# Substitutions in an antibody Fv against a DUF3303 protein

The target was a bacterial protein containing a DUF3303 domain.

Target sequence: MRFITTFKKTKECSFGSWLKLVDDLKPHMQKNGLKLIVATETEDGTRIYDIAEAETMEGITAFMSDPEVIRMRQEAGVDTDSQEVVSAVSEYHIFQN

The binder was an antibody Fv, comprising the variable domains of a heavy chain (HC) and a light chain (LC).

Starting sequences: VH: QVQLQQSGPRLVRPSQTLSLTCAISGDYIYAFPTSWSWIRQSPSRGLEWLGRTGRKRGEKNDYAVSVKSRITVNPDTSRNQFTLQLNSVTPEDTALYYCARLNQFLPDLISYFDYWGQGTLVTVSS VL: QSALTQPASVSGSPGQSITISCTGTSSDIGRYNAVSWYQQHPDKAPKVLLYEVSQRLSGVSSRFSGSKSGNTASLTISGLQAEDQADYHCSSYASYNTWVFGGGTKLTVL

The site on the target combined helical residues, including M57, E58, I60, T61, M64 and S65, with strand residues such as F3, E84 and V85. Numbering is sequential along each chain rather than by an antibody scheme, and residues without an HC or LC prefix belong to the target. All structures and binding outcomes were computed, and none was measured. Each mutant was made from, and compared with, the best design so far, called the incumbent.

1. HC F32M was a predicted loss for binding. In the starting design, this CDR-H1 phenylalanine lay against target M64, Q83, E84 and V85, bridging helix and strand. The mutant could not be placed reliably on the target, suggesting that a flexible methionine was a poor replacement for the flat ring.

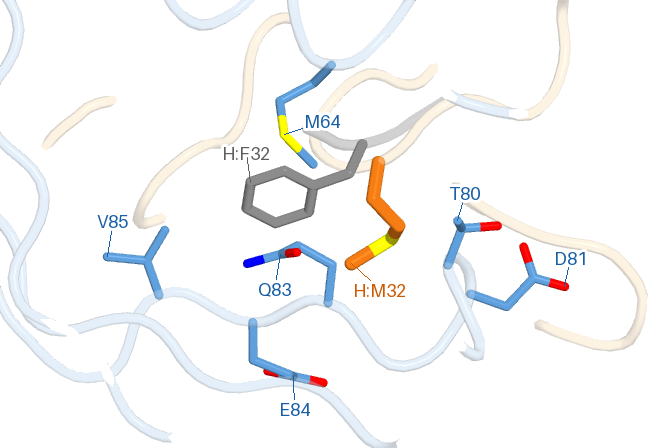
HC F32M is shown near target M64, Q83, E84 and V85, with the old side chain gray, the new one orange and target residues blue. Throughout, dashed lines are the polar contacts of just the one model drawn; the discussion ignores those that don't recur across predictions.

2. With HC F105A, the modelled hold on the target became looser. This CDR-H3 phenylalanine had covered a hydrophobic patch formed by target F3, M57, I60 and V85. No dependable structure emerged for the mutant, but a methyl group was probably too small to cover that surface.

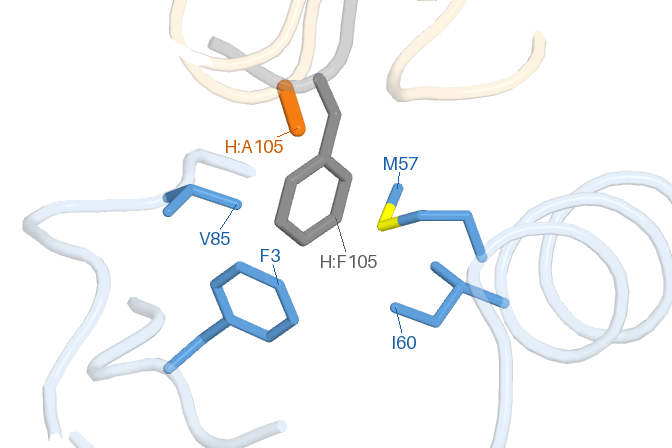
HC F105A is shown with target F3, M57, I60 and V85.

3. Given HC A31V, the Fv was expected to bind better. Alanine in CDR-H1 had touched only target S65, whereas valine also reached I70, and nearby HC Y28 gained contact with P67. The two extra methyl groups plausibly extended the nonpolar packing. This mutant became the incumbent.

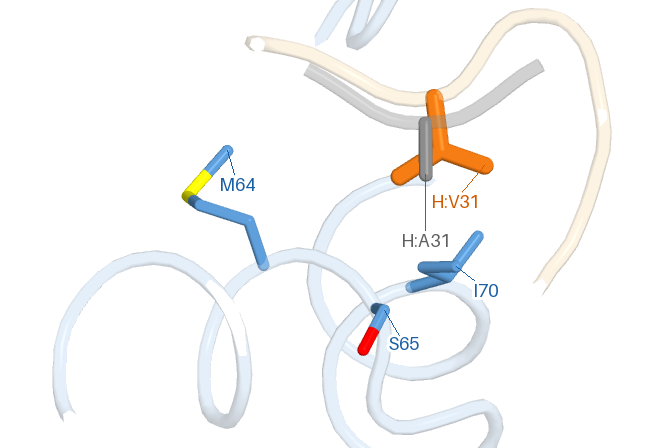
HC A31V is shown with target M64, S65 and I70.

4. HC F105A, made in the new incumbent, was again a computed loss. Alanine gave up target F3 and I60 and only grazed M57 and V85. HC V31 also lost I70, so removing bulk from one loop appeared to disturb the seating of another.

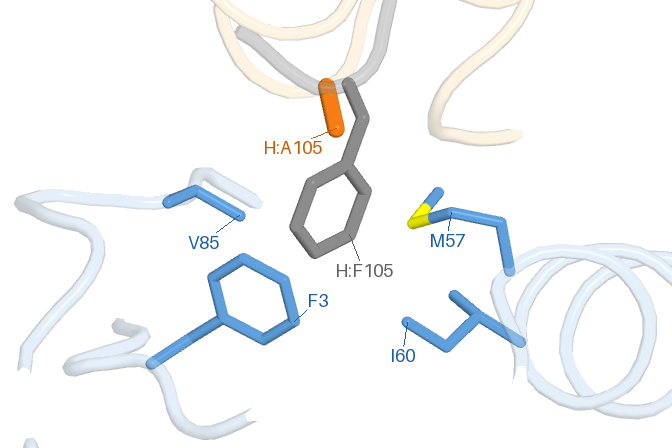
HC F105A is drawn beside target F3, M57, I60 and V85.

5. The substitution HC R101K loosened the predicted hold. Both arginine and lysine at this CDR-H3 position made only marginal contact with target T61, so the contacts did not explain the difference. Conserving the positive charge was apparently not enough.

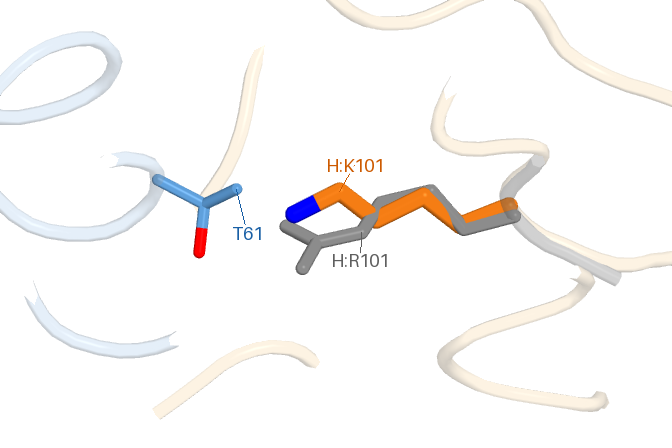
HC R101K is shown with target T61.

6. With LC Y96G, the Fv was predicted to bind better. Neither tyrosine nor glycine at this CDR-L3 position made persistent contact with the target. Removing the ring may have let neighboring loops settle differently, although the contacts offered no evidence for this. The substitution was carried forward alongside HC A31V.

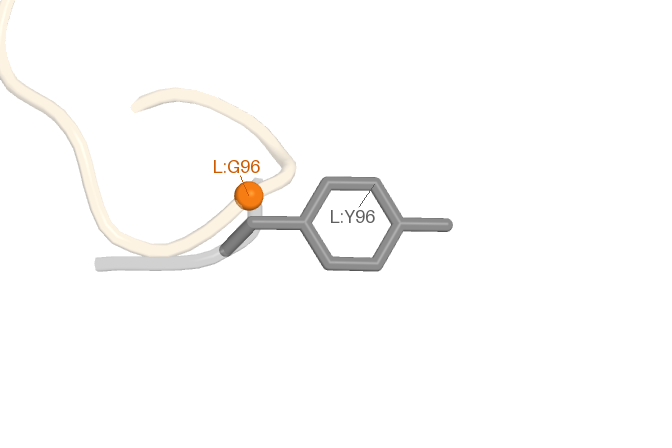
LC Y96G is shown with no target residue near enough to draw.

7. HC Y28W was essentially neutral for predicted binding. Tryptophan preserved the CDR-H1 tyrosine's packing against target P67, a common pairing of aromatic ring and proline, and added a hydrogen bond to the S65 backbone. Such a bond may only repay the cost of displacing water. The incumbent kept its tyrosine.

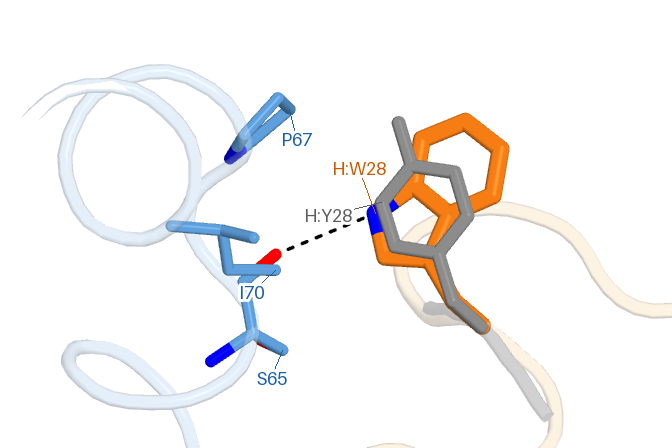
HC Y28W is shown with target S65, P67 and I70.

8. HC F32L made the modelled hold far looser. Phenylalanine had spanned target M64 and Q83 through V85, while the leucine mutant had no trustworthy binding geometry. Taken with the methionine result, this suggested that the position needed the ring's shape as well as its hydrophobicity.

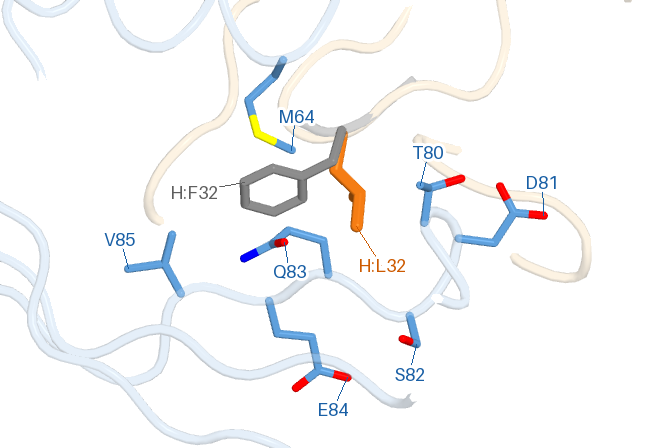
HC F32L is shown with target M64 and T80 through V85.

9. Given HC N103K, the Fv was expected to bind far worse. The CDR-H3 asparagine had only brushed target M57 and T61, yet the mutant could not be positioned with confidence. A longer, charged side chain may have been hard to accommodate beside the hydrophobic patch.

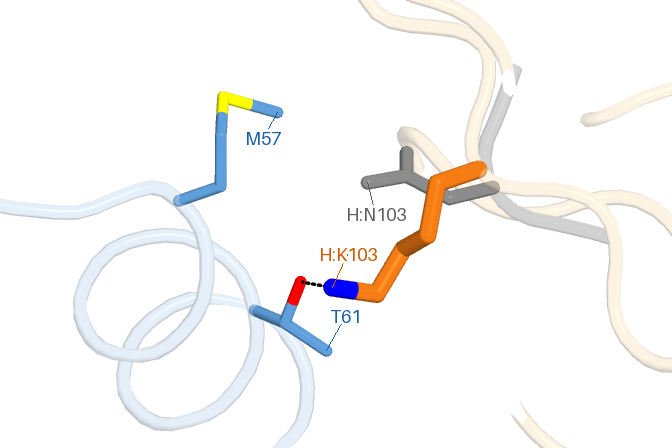
HC N103K is shown with target M57 and T61.

10. HC L106Y counted as a predicted loss. Tyrosine rested on target V85, as the CDR-H3 leucine had, but HC F32 lost its own contact with that valine. The larger ring seemed to hold its place at a neighbor's expense.

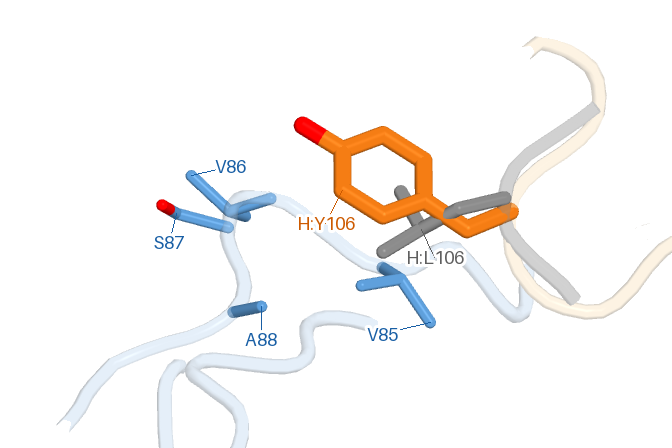
HC L106Y is shown with target V85, V86, S87 and A88.

11. HC F32M, repeated in the current incumbent, left the computed hold far looser. Replacing the ring that met target M64, Q83, E84 and V85 again yielded no reliable complex. The substitutions retained since the first attempt evidently did not compensate.

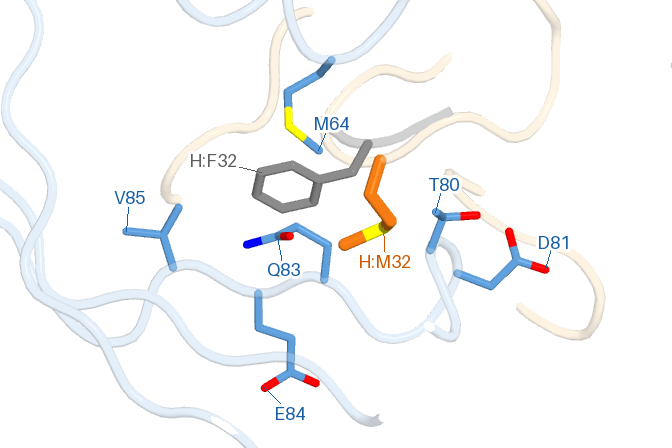
HC F32M is drawn beside target M64, Q83, E84 and V85.

12. With HC N103F, the Fv was predicted to bind worse. Phenylalanine packed against target M57 and T61, which asparagine had scarcely reached. HC R101 also gained packing on T61, and HC K56 a hydrogen bond to the Q83 backbone. However, HC F32 lost M64, HC P33 lost T61 and HC F105 lost M57. The new ring probably displaced contacts worth more than those it brought.

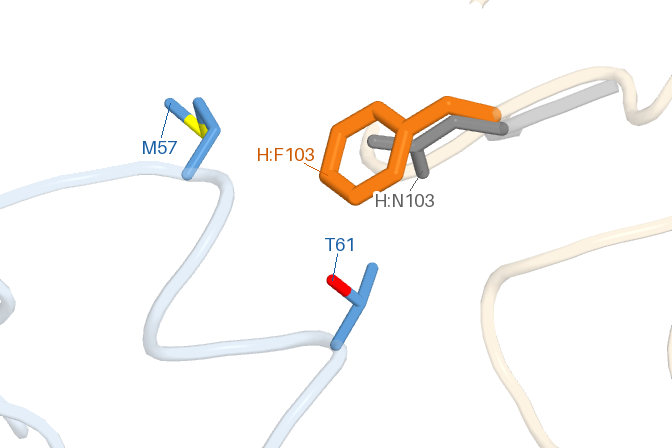
HC N103F is shown with target M57 and T61.

13. HC F105L was a predicted gain for binding. Leucine retained all of the ring's partners, target F3, M57, I60 and V85. HC R101 now packed against T61 and HC L106 against S87, while LC S58 exchanged its backbone hydrogen bond to E58 for another hydrogen bond to the same residue. Unlike alanine, leucine seemed large enough to cover the patch, and its smaller size relative to phenylalanine may have let neighbors approach. This mutant became the incumbent.

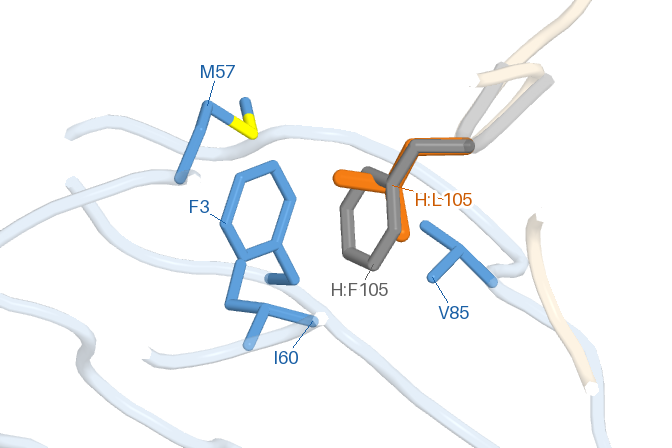
HC F105L is shown with target F3, M57, I60 and V85.

14. HC K56F loosened the modelled hold. The CDR-H2 lysine had made only glancing contact with target D81, whereas phenylalanine lay against it. Despite the added contact, a nonpolar ring was presumably a poorer neighbor for a carboxylate than a positive charge had been.

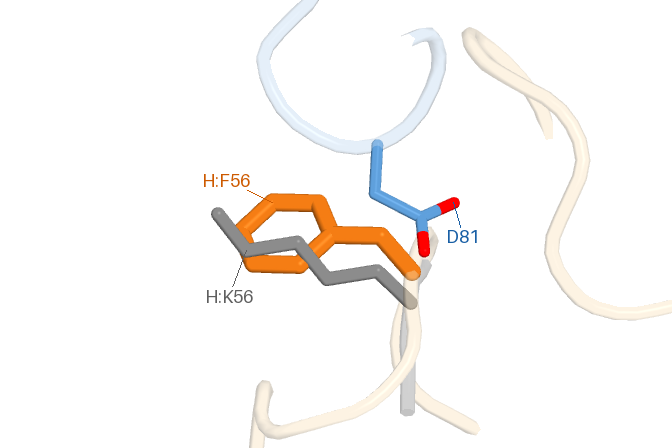
HC K56F is shown with target D81.

15. Given HC F32S, the Fv was expected to bind far worse, and its placement on the target was uncertain. Small, polar serine probably could not replace the broad surface that phenylalanine presented to target M64, Q83, E84 and V85.

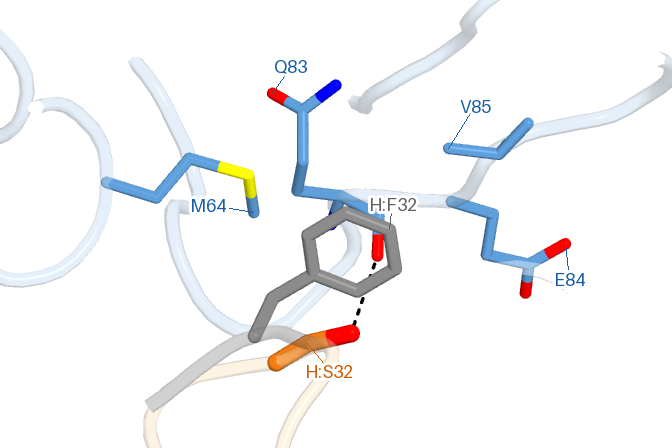
HC F32S is shown with target M64, Q83, E84 and V85.

16. HC G26N made no appreciable difference to predicted binding. Glycine in CDR-H1 had skimmed target S65, and asparagine made no lasting contact, consistent with a position at the rim of the interface. The incumbent stood.

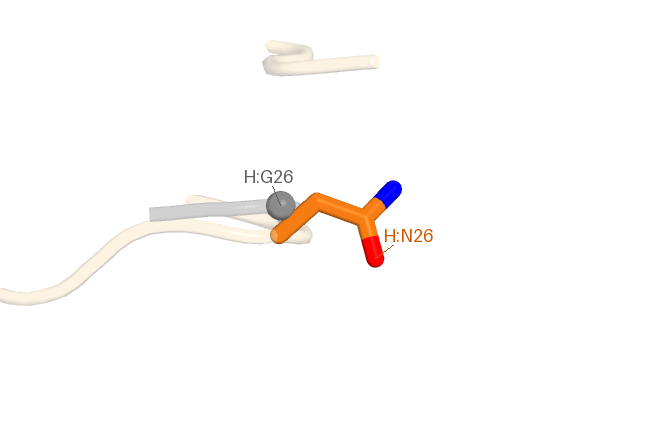
HC G26N is shown with no target residue close enough to include.

17. With HC I110R, the computed hold became looser. Arginine kept the CDR-H3 isoleucine's contacts with target F3 and M57. HC Y28 gained I70 and LC S58 gained a backbone hydrogen bond to E58, but HC L106 lost S87. A long, charged side chain probably fitted this nonpolar surface less well than a compact, uncharged one.

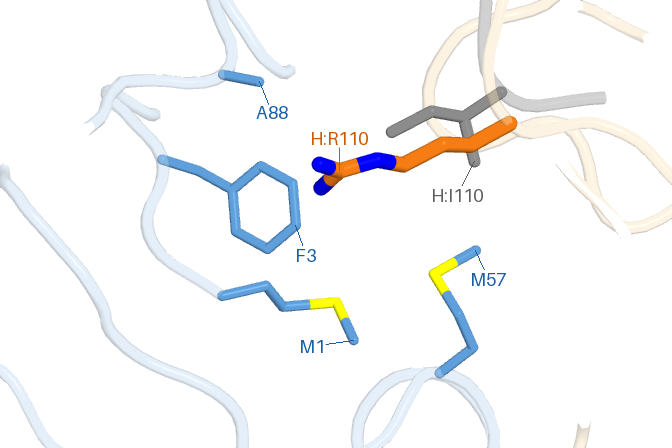
HC I110R is shown with target M1, F3, M57 and A88.

18. Given HC I110W, the Fv was predicted to bind worse. Tryptophan kept target M57 and reached M1, A54, T56 and I60, but left F3. HC P33 gained M57 and M64, and HC N103 gained M57. Meanwhile, HC Y28 lost P67, HC V31 lost M64 and HC R101 lost its hydrogen bond to T61. The bulky indole apparently shifted the interface, suggesting that size mattered here as well as polarity.

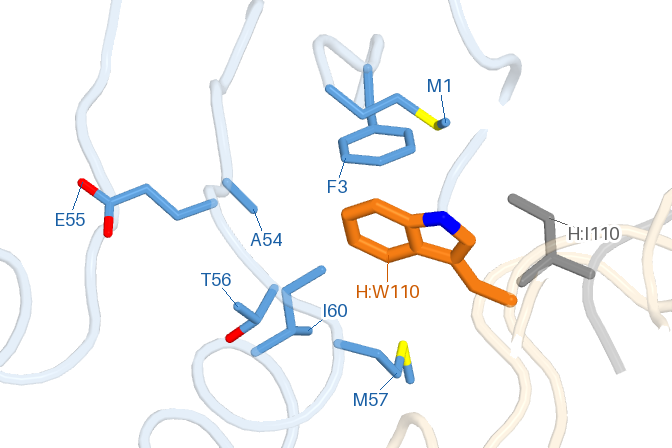
HC I110W is shown with target M1, F3, A54, T56, M57 and I60.

The best design was mutant 13, carrying HC A31V + HC F105L + LC Y96G. It was predicted to bind far better than the starting Fv, and its interface was modelled with confidence.

Final sequences: VH: QVQLQQSGPRLVRPSQTLSLTCAISGDYIYVFPTSWSWIRQSPSRGLEWLGRTGRKRGEKNDYAVSVKSRITVNPDTSRNQFTLQLNSVTPEDTALYYCARLNQLLPDLISYFDYWGQGTLVTVSS VL: QSALTQPASVSGSPGQSITISCTGTSSDIGRYNAVSWYQQHPDKAPKVLLYEVSQRLSGVSSRFSGSKSGNTASLTISGLQAEDQADYHCSSYASGNTWVFGGGTKLTVL

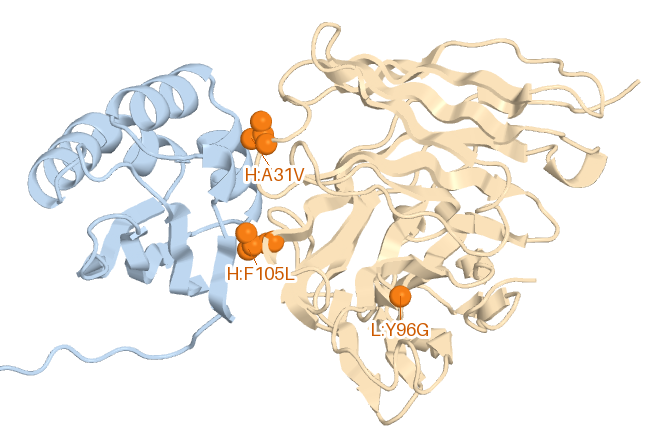
The final complex is shown with the target pale blue, the binder pale orange and the side chains that differ from the start as orange spheres.

For this target, the predictions favored medium-sized aliphatic side chains in CDR-H3: leucine at HC 105 over target F3, M57, I60 and V85, leucine at HC 106 along V85, S87 and A88, and isoleucine at HC 110 against F3 and M57. In CDR-H1, they favored phenylalanine at HC 32 between helix and strand, and valine at HC 31 against M64, S65 and I70, while either tyrosine or tryptophan served at HC 28. Hydrogen bonds from HC R101 to T61 and from LC S58 to E58 supplemented this packing. Glycine was preferred to tyrosine at LC 96 without any steady target contact.

The predictions disfavored removing the HC 32 ring, shrinking HC 105 to alanine, exchanging HC R101 for lysine, or replacing the lysine near target D81 with a nonpolar ring. They also disfavored the larger side chains tried at HC 103, 106 and 110, even those that touched more of the target.